# Designing a minibinder for a DUF642 domain-containing protein

The target is a bacterial DUF642 domain-containing protein.

Target sequence: MKNYLRTLVIPSLALAGMATAQTTPPELKFEVDRPEIGKPIFEETFEGGLRGHSAYAVEAFERWQVTEGTVNILRSPKQGIGGYLDLGGYTRNPGTFQTRLPLLFLPDTRYEVSFDSFSPNGKSNTAILEIGSRSLRIETHSKSPKRVTGTFTFAEATQARILFRGLGQNNVGVGIDNIRITPVH

Starting binder: MSRRRRKWYRVRVAGRTFMAFARSADDAREIVERALRGEDYEALIRSGLLIDIAEFRRRAAAR

Predicted complex (target, then binder):
Amino acid sequence: MKNYLRTLVIPSLALAGMATAQTTPPELKFEVDRPEIGKPIFEETFEGGLRGHSAYAVEAFERWQVTEGTVNILRSPKQGIGGYLDLGGYTRNPGTFQTRLPLLFLPDTRYEVSFDSFSPNGKSNTAILEIGSRSLRIETHSKSPKRVTGTFTFAEATQARILFRGLGQNNVGVGIDNIRITPVH
Amino acid sequence: MSRRRRKWYRVRVAGRTFMAFARSADDAREIVERALRGEDYEALIRSGLLIDIAEFRRRAAAR
């Protein structure tokens, strides 16, 4: 117990603002809704930023950061290929690529994560997706994209980043695109 | 009639966002009103009925 605590004058400004009988709460506009089932809470297409160019061995991209190794953001608009993430970074040190801010996941809600994955060079590559304590192994074997999906829940309200970790030693890694996280039934 | 189960509601007010674990939209508003008055704020957080989005992020970062 601090010696002054029980008799301490609460800061006058805060008490005056709360204690005055003349100060009714301002009329507050409350907007109340439910998170929509089927509406994404997160989407990433790798199309924005960089003035439309590719970026190699990046340390950050938009709402993402690289914490280990290297990744690329690659774009081939003349070939009809939009932007995508390459977890290899054109180095033998594949990257860990995560959101700069965590997302909030609610305990009464089931979520679906989905994304396209492929091997830009056609060789076998691996990566891991991590969202908090949940993980999903990604294996790619061809240039043809496939849609990967997973569902998950948390027992308690959880803040977690979306994290992709490239594995192996190939300088071209797993390609990732069109990431979506959606509350589902 | 049985009690309605609680669900998460998003409550926006005064430029702030809260999540309230509530039986209805009106209940969710009341939970946030109690928190804004300051009398029940920490108890509502501790009981799992309220998430103050900005503060939740700050508390996680401070640890």

All structures and outcomes here are predictions from a structural model, plausible but untested by experiment.

## Helix contacts and the first strand

Trial 1 makes the swap F56N in the binder's third helix, where Phe56 rests against target Leu104 and Gln159. Predicted affinity falls. The binder shifts and Asn56 keeps only Gln159, probably because a small polar group covers leucine poorly.

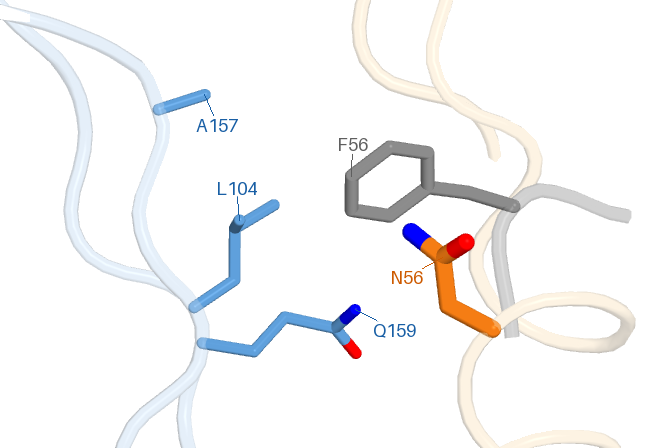
F56N near target Leu104, Ala157 and Gln159, with the old side chain gray, the new one orange and target residues blue. Only one of the repeated predictions is pictured each time, with dashes for its possible hydrogen bonds; a bond that most other predictions lack is treated as absent in the text.

Trial 2 combines R29L/A60L. Arg29, in the binder's first helix, lies against target Phe30, while Ala60, in the third, grazes target Gln159. The pair underperforms in silico. The model cannot place it reliably, and either swap could be responsible.

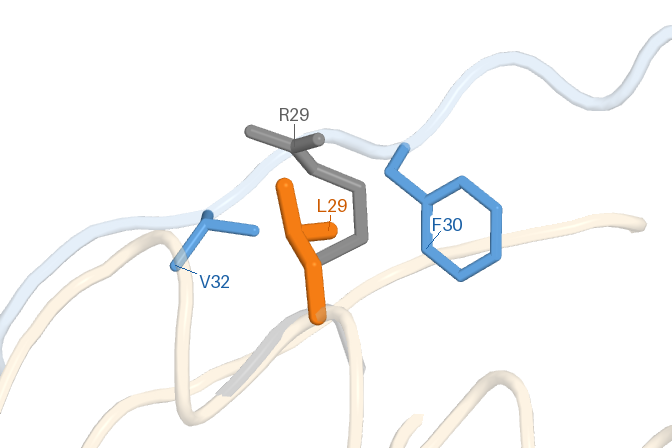
R29L overlaid on the earlier pose, near target Phe30 and Val32.

Trial 3, Y9L/V13E, alters the binder's first strand, where Tyr9 contacts target Val32 and Arg34, and Val13 meets target Leu28 and Phe30. Predicted affinity drops sharply. No dependable pose emerges; losing the ring or adding charge beside nonpolar residues could each be costly.

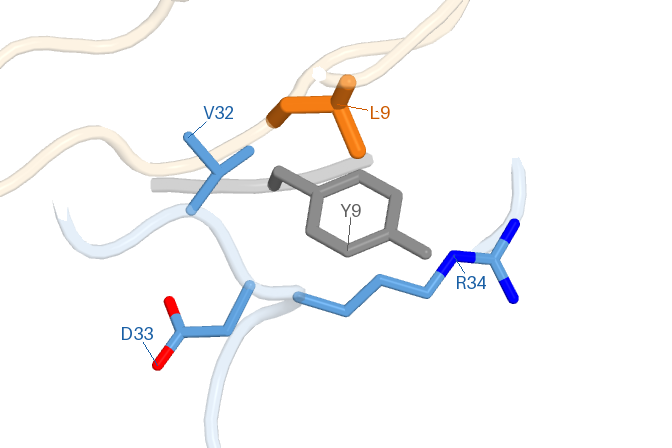
Y9L beside target Val32, Asp33 and Arg34.

Trial 4 applies I53N/F56E to the third helix, where Ile53 brushes target Leu104 and Phe56 covers Leu104 and Gln159. The result is a predicted loss. Asn53 skims both target residues and Glu56 keeps only Gln159, while binder Met19 and Arg57 gain target Leu104 and Leu101, respectively. Polar replacements may suit this surface poorly.

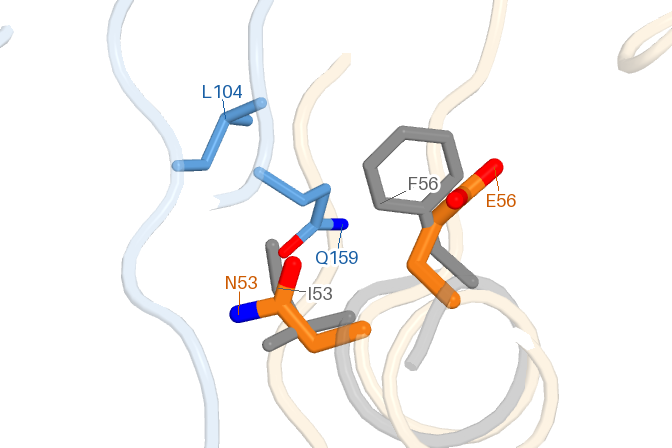
I53N/F56E near target Leu104 and Gln159, with the old binder overlaid on the new pose.

Trial 5 changes the binder arginine lying against target Phe30, with R29K. The variant is expected to be a weaker binder. Lys29 retains the contact and the charge, so perhaps arginine's flat guanidinium group fits the ring better.

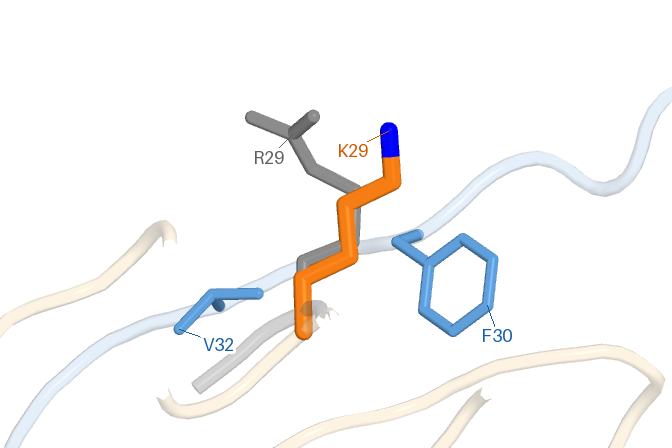
R29K beside target Phe30 and Val32.

## The sheet and the target's leucines

Trial 6 introduces M19V in the binder's second strand, where Met19 only brushes target Pro35, Leu104 and Leu106. Predicted affinity rises, making this the best design so far. Val19 nestles against both leucines; binder Arg10 gains target Leu104, and Ile53 replaces Phe56 against target Gln159. Compact, strand-favoring valine plausibly lets the surfaces settle together.

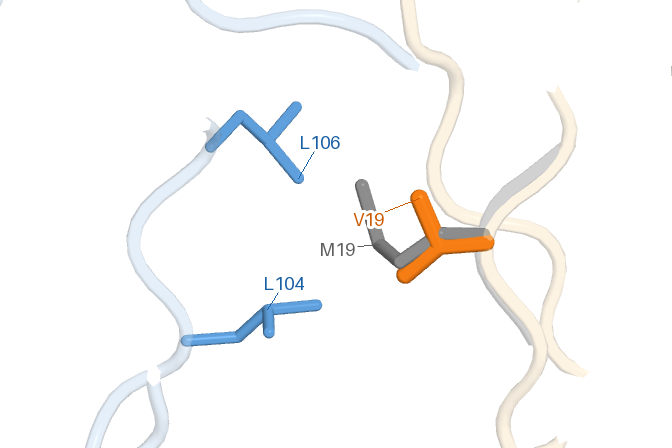
M19V near target Leu104 and Leu106, with the old binder overlaid on the new pose.

Trial 7, Y9I/V19M, replaces the tyrosine against target Val32 and Arg34 and the valine against target Leu104 and Leu106. It underperforms the best design so far by a wide margin in silico. Its placement is uncertain. Because the starting design tolerates Met19, suspicion falls on Ile9, though that swap is not isolated.

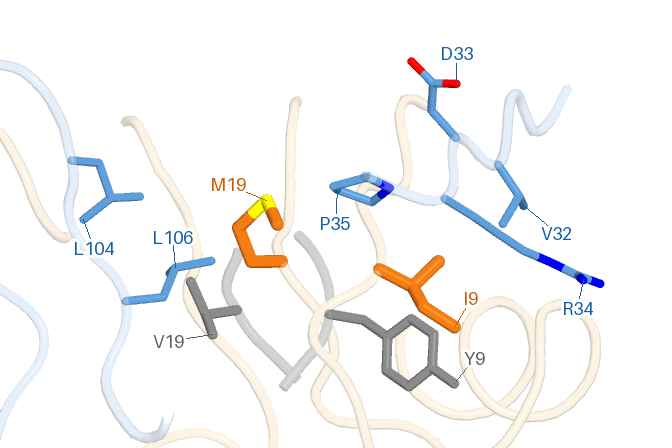
Y9I/V19M near target Val32, Arg34, Leu104 and Leu106.

Trial 8 pairs K7R/V11M on the first strand, where Lys7 leans on target Arg34 and Val11 on target Phe30 and Val32. A large predicted loss follows. The model finds no convincing arrangement. Methionine may crowd valine's site, but Arg7 could also contribute.

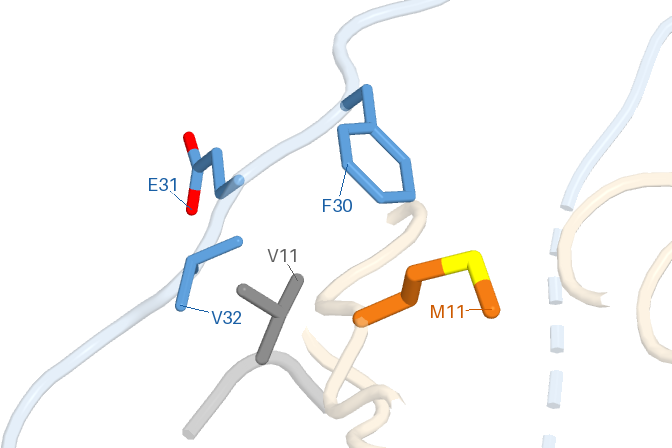
V11M beside target Phe30, Glu31 and Val32.

Trial 9 is R10K/V19I. Binder Arg10 makes a backbone hydrogen bond and a salt bridge with target Asp33 and touches Leu104; binder Val19 meets target Leu104 and Leu106. Predicted affinity decreases. Lys10 loses the salt bridge, while the other contacts at both positions persist. Either lysine's fit or isoleucine's extra bulk might be the cause.

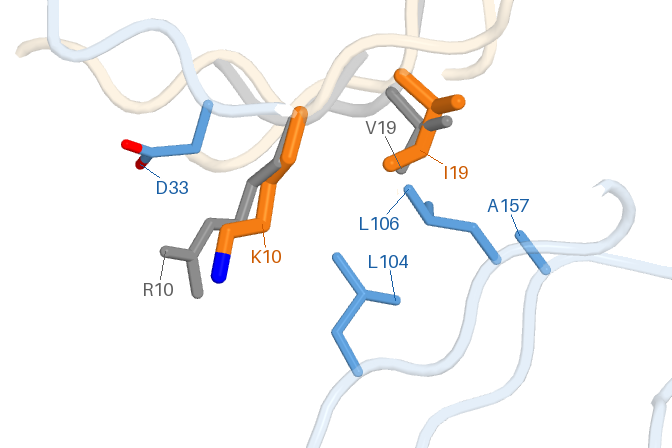
R10K/V19I near target Asp33, Leu104 and Leu106.

## The target's Glu31 to Arg34 stretch

Trial 10, Y9S, removes the binder ring lying across target Val32 and Arg34. The variant underperforms in silico. Ser9 and the backbone of binder Ala22 hydrogen-bond to Arg34, but the Val32 contact disappears, and binder Trp8 loses its backbone bonds to target Arg34 and Asp108. The ring seems to support its neighbor as well as supply packing.

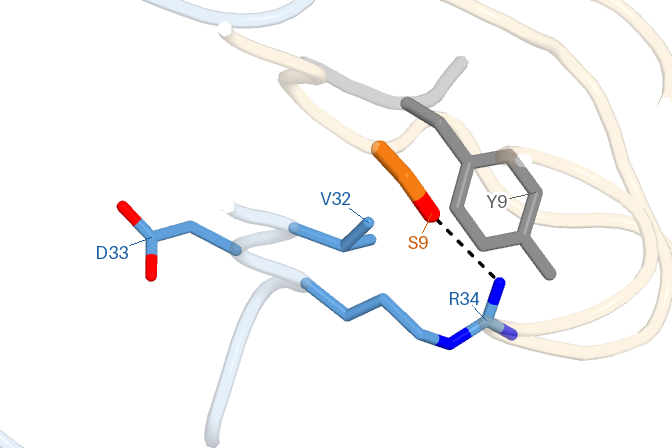
Y9S beside target Val32, Asp33 and Arg34.

In trial 11, R12D replaces a first-strand arginine that holds target Glu31 through a backbone hydrogen bond and a salt bridge. Predicted affinity falls steeply. No reliable complex forms in the model, likely because aspartate is repelled by target Glu31 and Asp33.

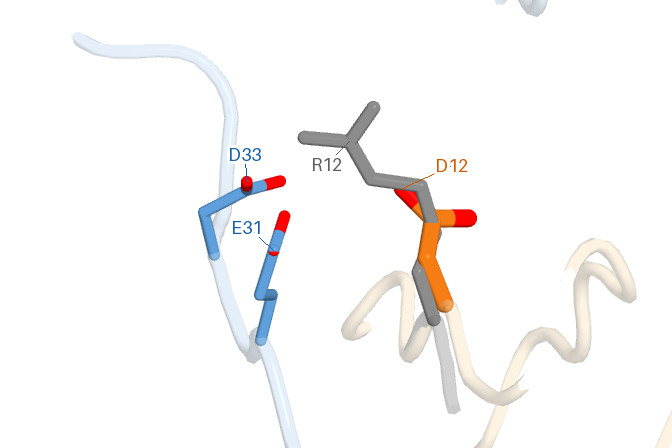
R12D overlaid on the earlier pose, near target Glu31 and Asp33.

## The third helix and the strand's charged residues

Trial 12 makes F56L/R57E. In the best design so far, binder Phe56 only skims target Glu156 and Ala157, and Arg57 hydrogen-bonds to target Gln159. This variant is expected to be a much stronger binder, and both swaps join Val19 from here on. Leu56 grazes Ala157 and Glu57 still bonds to Gln159, so the contacts do not explain the gain, and neither swap can be credited alone.

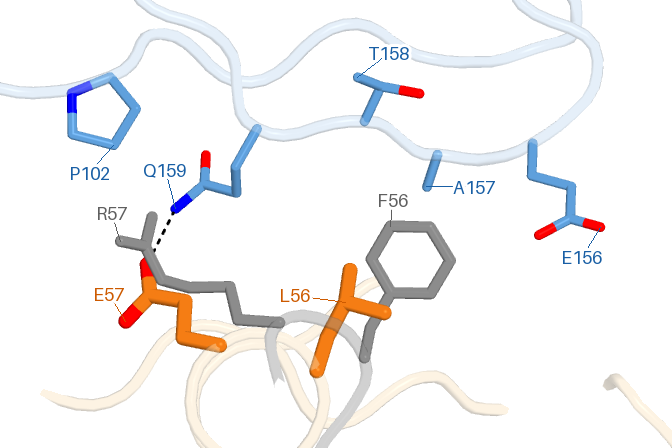
F56L/R57E near target Glu156, Ala157 and Gln159.

Trial 13 tests K7I, where the binder's lysine rests on target Arg34. The outcome is a predicted loss. Ile7 touches the same residue, leaving the cause unclear; a flexible polar chain may simply suit this spot better.

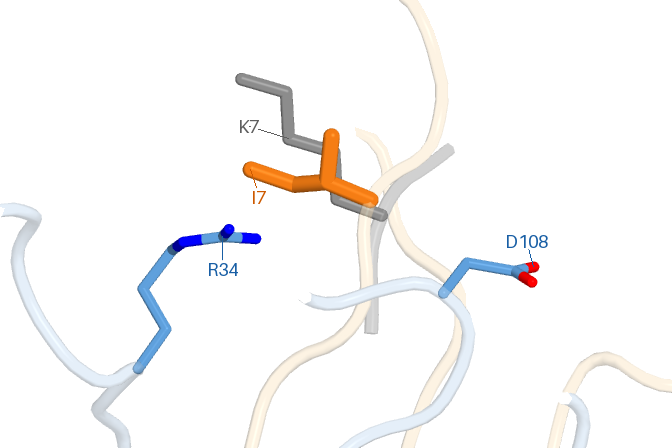
K7I near target Arg34 and Asp108.

Trial 14, R10I, replaces the binder arginine that pairs with target Asp33 and touches Leu104. Predicted affinity is essentially unchanged, and Arg10 stays. Ile10 keeps the backbone bond and contacts target Pro35, Leu104 and Leu106, while binder Ile51 gains target Ala157. That packing may offset the lost salt bridges to target Asp33 and Glu31, the lost bond to Gln159, and binder Lys7 nearing the like-charged target Arg34.

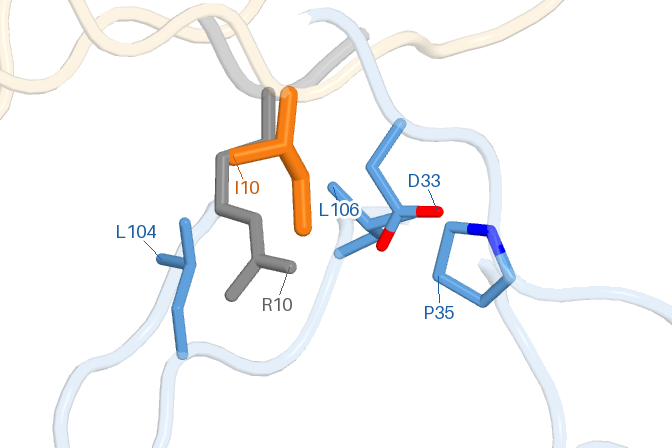
R10I near target Asp33, Pro35, Leu104 and Leu106.

## The surface around the target's Phe30

Trial 15 combines Y9H/R29Q, changing the tyrosine on target Val32 and Arg34 and the arginine on target Phe30. Predicted affinity decreases greatly. The pose is unresolved. Both positions have already proved sensitive to single swaps, so both smaller side chains may contribute.

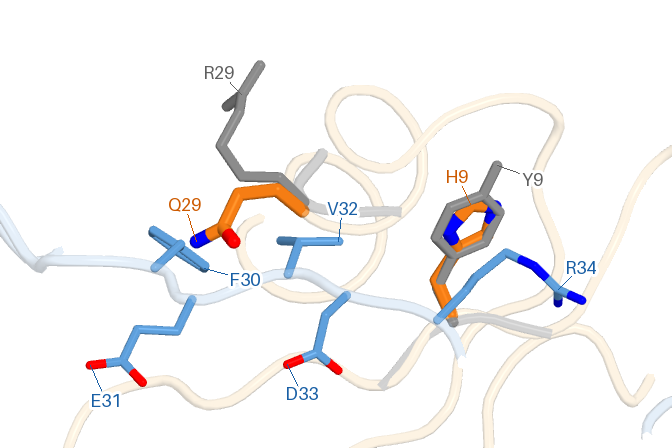
Y9H/R29Q overlaid on the earlier pose, near target Phe30, Val32 and Arg34.

Trial 16 is L36K/E57K. Leu36, in the binder's first helix, contacts target Leu8 and Phe30, and Glu57 bonds to target Gln159. The pair brings a large predicted loss. It has no trustworthy placement. Lysine probably suits Leu36's greasy site poorly, though the charge reversal at 57 may matter too.

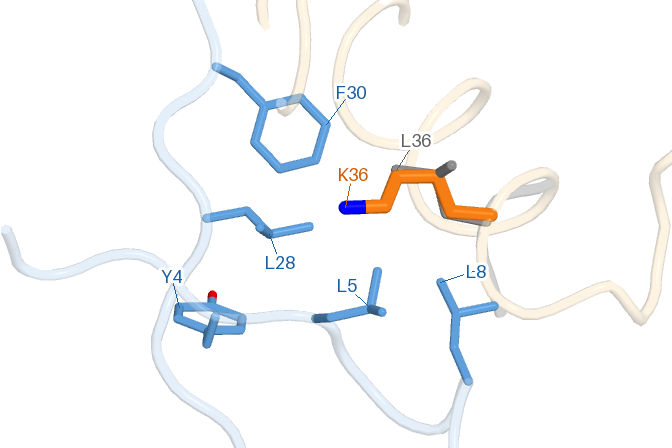
L36K overlaid on the earlier pose, near target Leu8, Leu28 and Phe30.

Trial 17, R29Y/E57K, exchanges the binder's partners for target Phe30 and Gln159. It is expected to be a far weaker binder. Again the model cannot settle on a pose. Tyrosine may fit badly where arginine lies, but Lys57, shared with the previous trial, is also suspect.

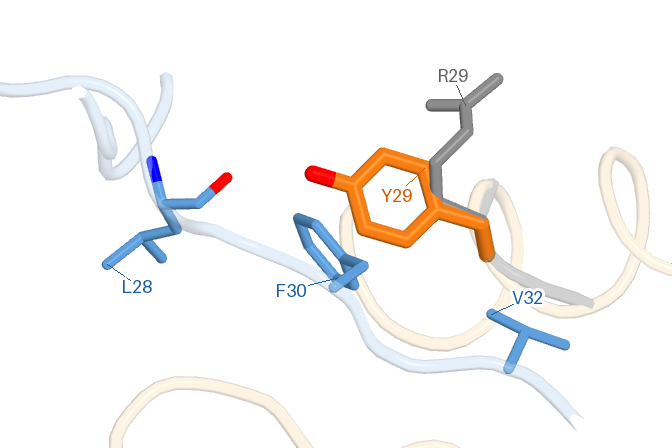
R29Y overlaid on the earlier pose, near target Leu28, Phe30 and Val32.

Trial 18 makes V13E alone, at the binder valine against target Leu28 and Phe30. Predicted affinity plunges. Glu13 still touches both, but the binder shifts, probably because burying a carboxylate there is costly. This swap could by itself account for trial 3.

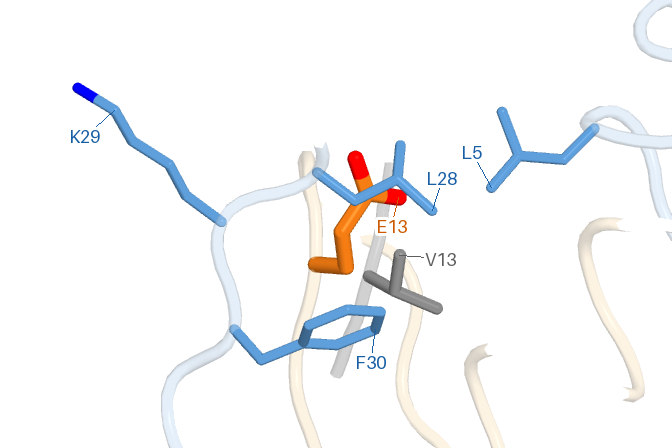
V13E near target Leu28, Lys29 and Phe30.

## What the target wants

The best design overall comes from trial 12 and carries M19V/F56L/R57E. It far outperforms the starting design in silico, with a confidently modelled interface.

Final binder: MSRRRRKWYRVRVAGRTFVAFARSADDAREIVERALRGEDYEALIRSGLLIDIAELERRAAAR

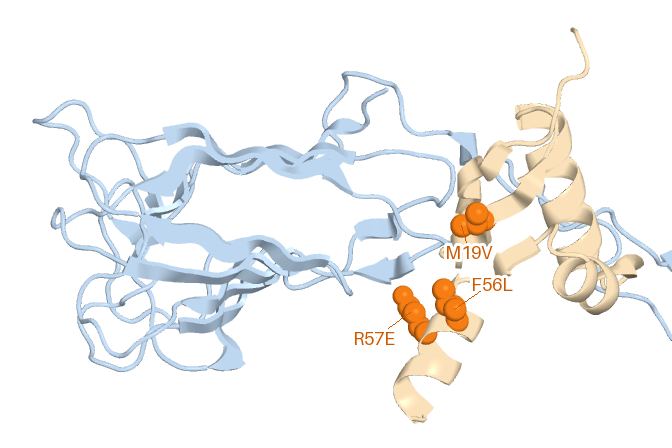
The final complex, with the target pale blue, the binder pale orange and side chains changed from the start as orange spheres.

The predictions favor a binder strand whose backbone pairs with target Glu31 and Asp33. Along it, they favor tyrosine at 9 against target Val32 and Arg34, arginine at 12 near the acidic residues, and lysine over isoleucine at 7. Position 10 accepts either arginine's salt bridge or isoleucine's packing. Binder Trp8, never varied, covers target Leu106 through Asp108.

Target Phe30 anchors a largely nonpolar patch met by binder Val11, Val13, Leu36 and Arg29, which lysine does not replace well. Target Leu104 and Leu106 prefer compact valine to methionine at binder position 19. Near target Ala157 and Gln159, the model favors Leu56 and Glu57 together.

The predictions argue against acidic residues at binder positions 12 and 13 and against losing Tyr9. Less certainly, since these swaps come only in pairs, they also disfavor methionine at 11 and lysine at 36 or 57.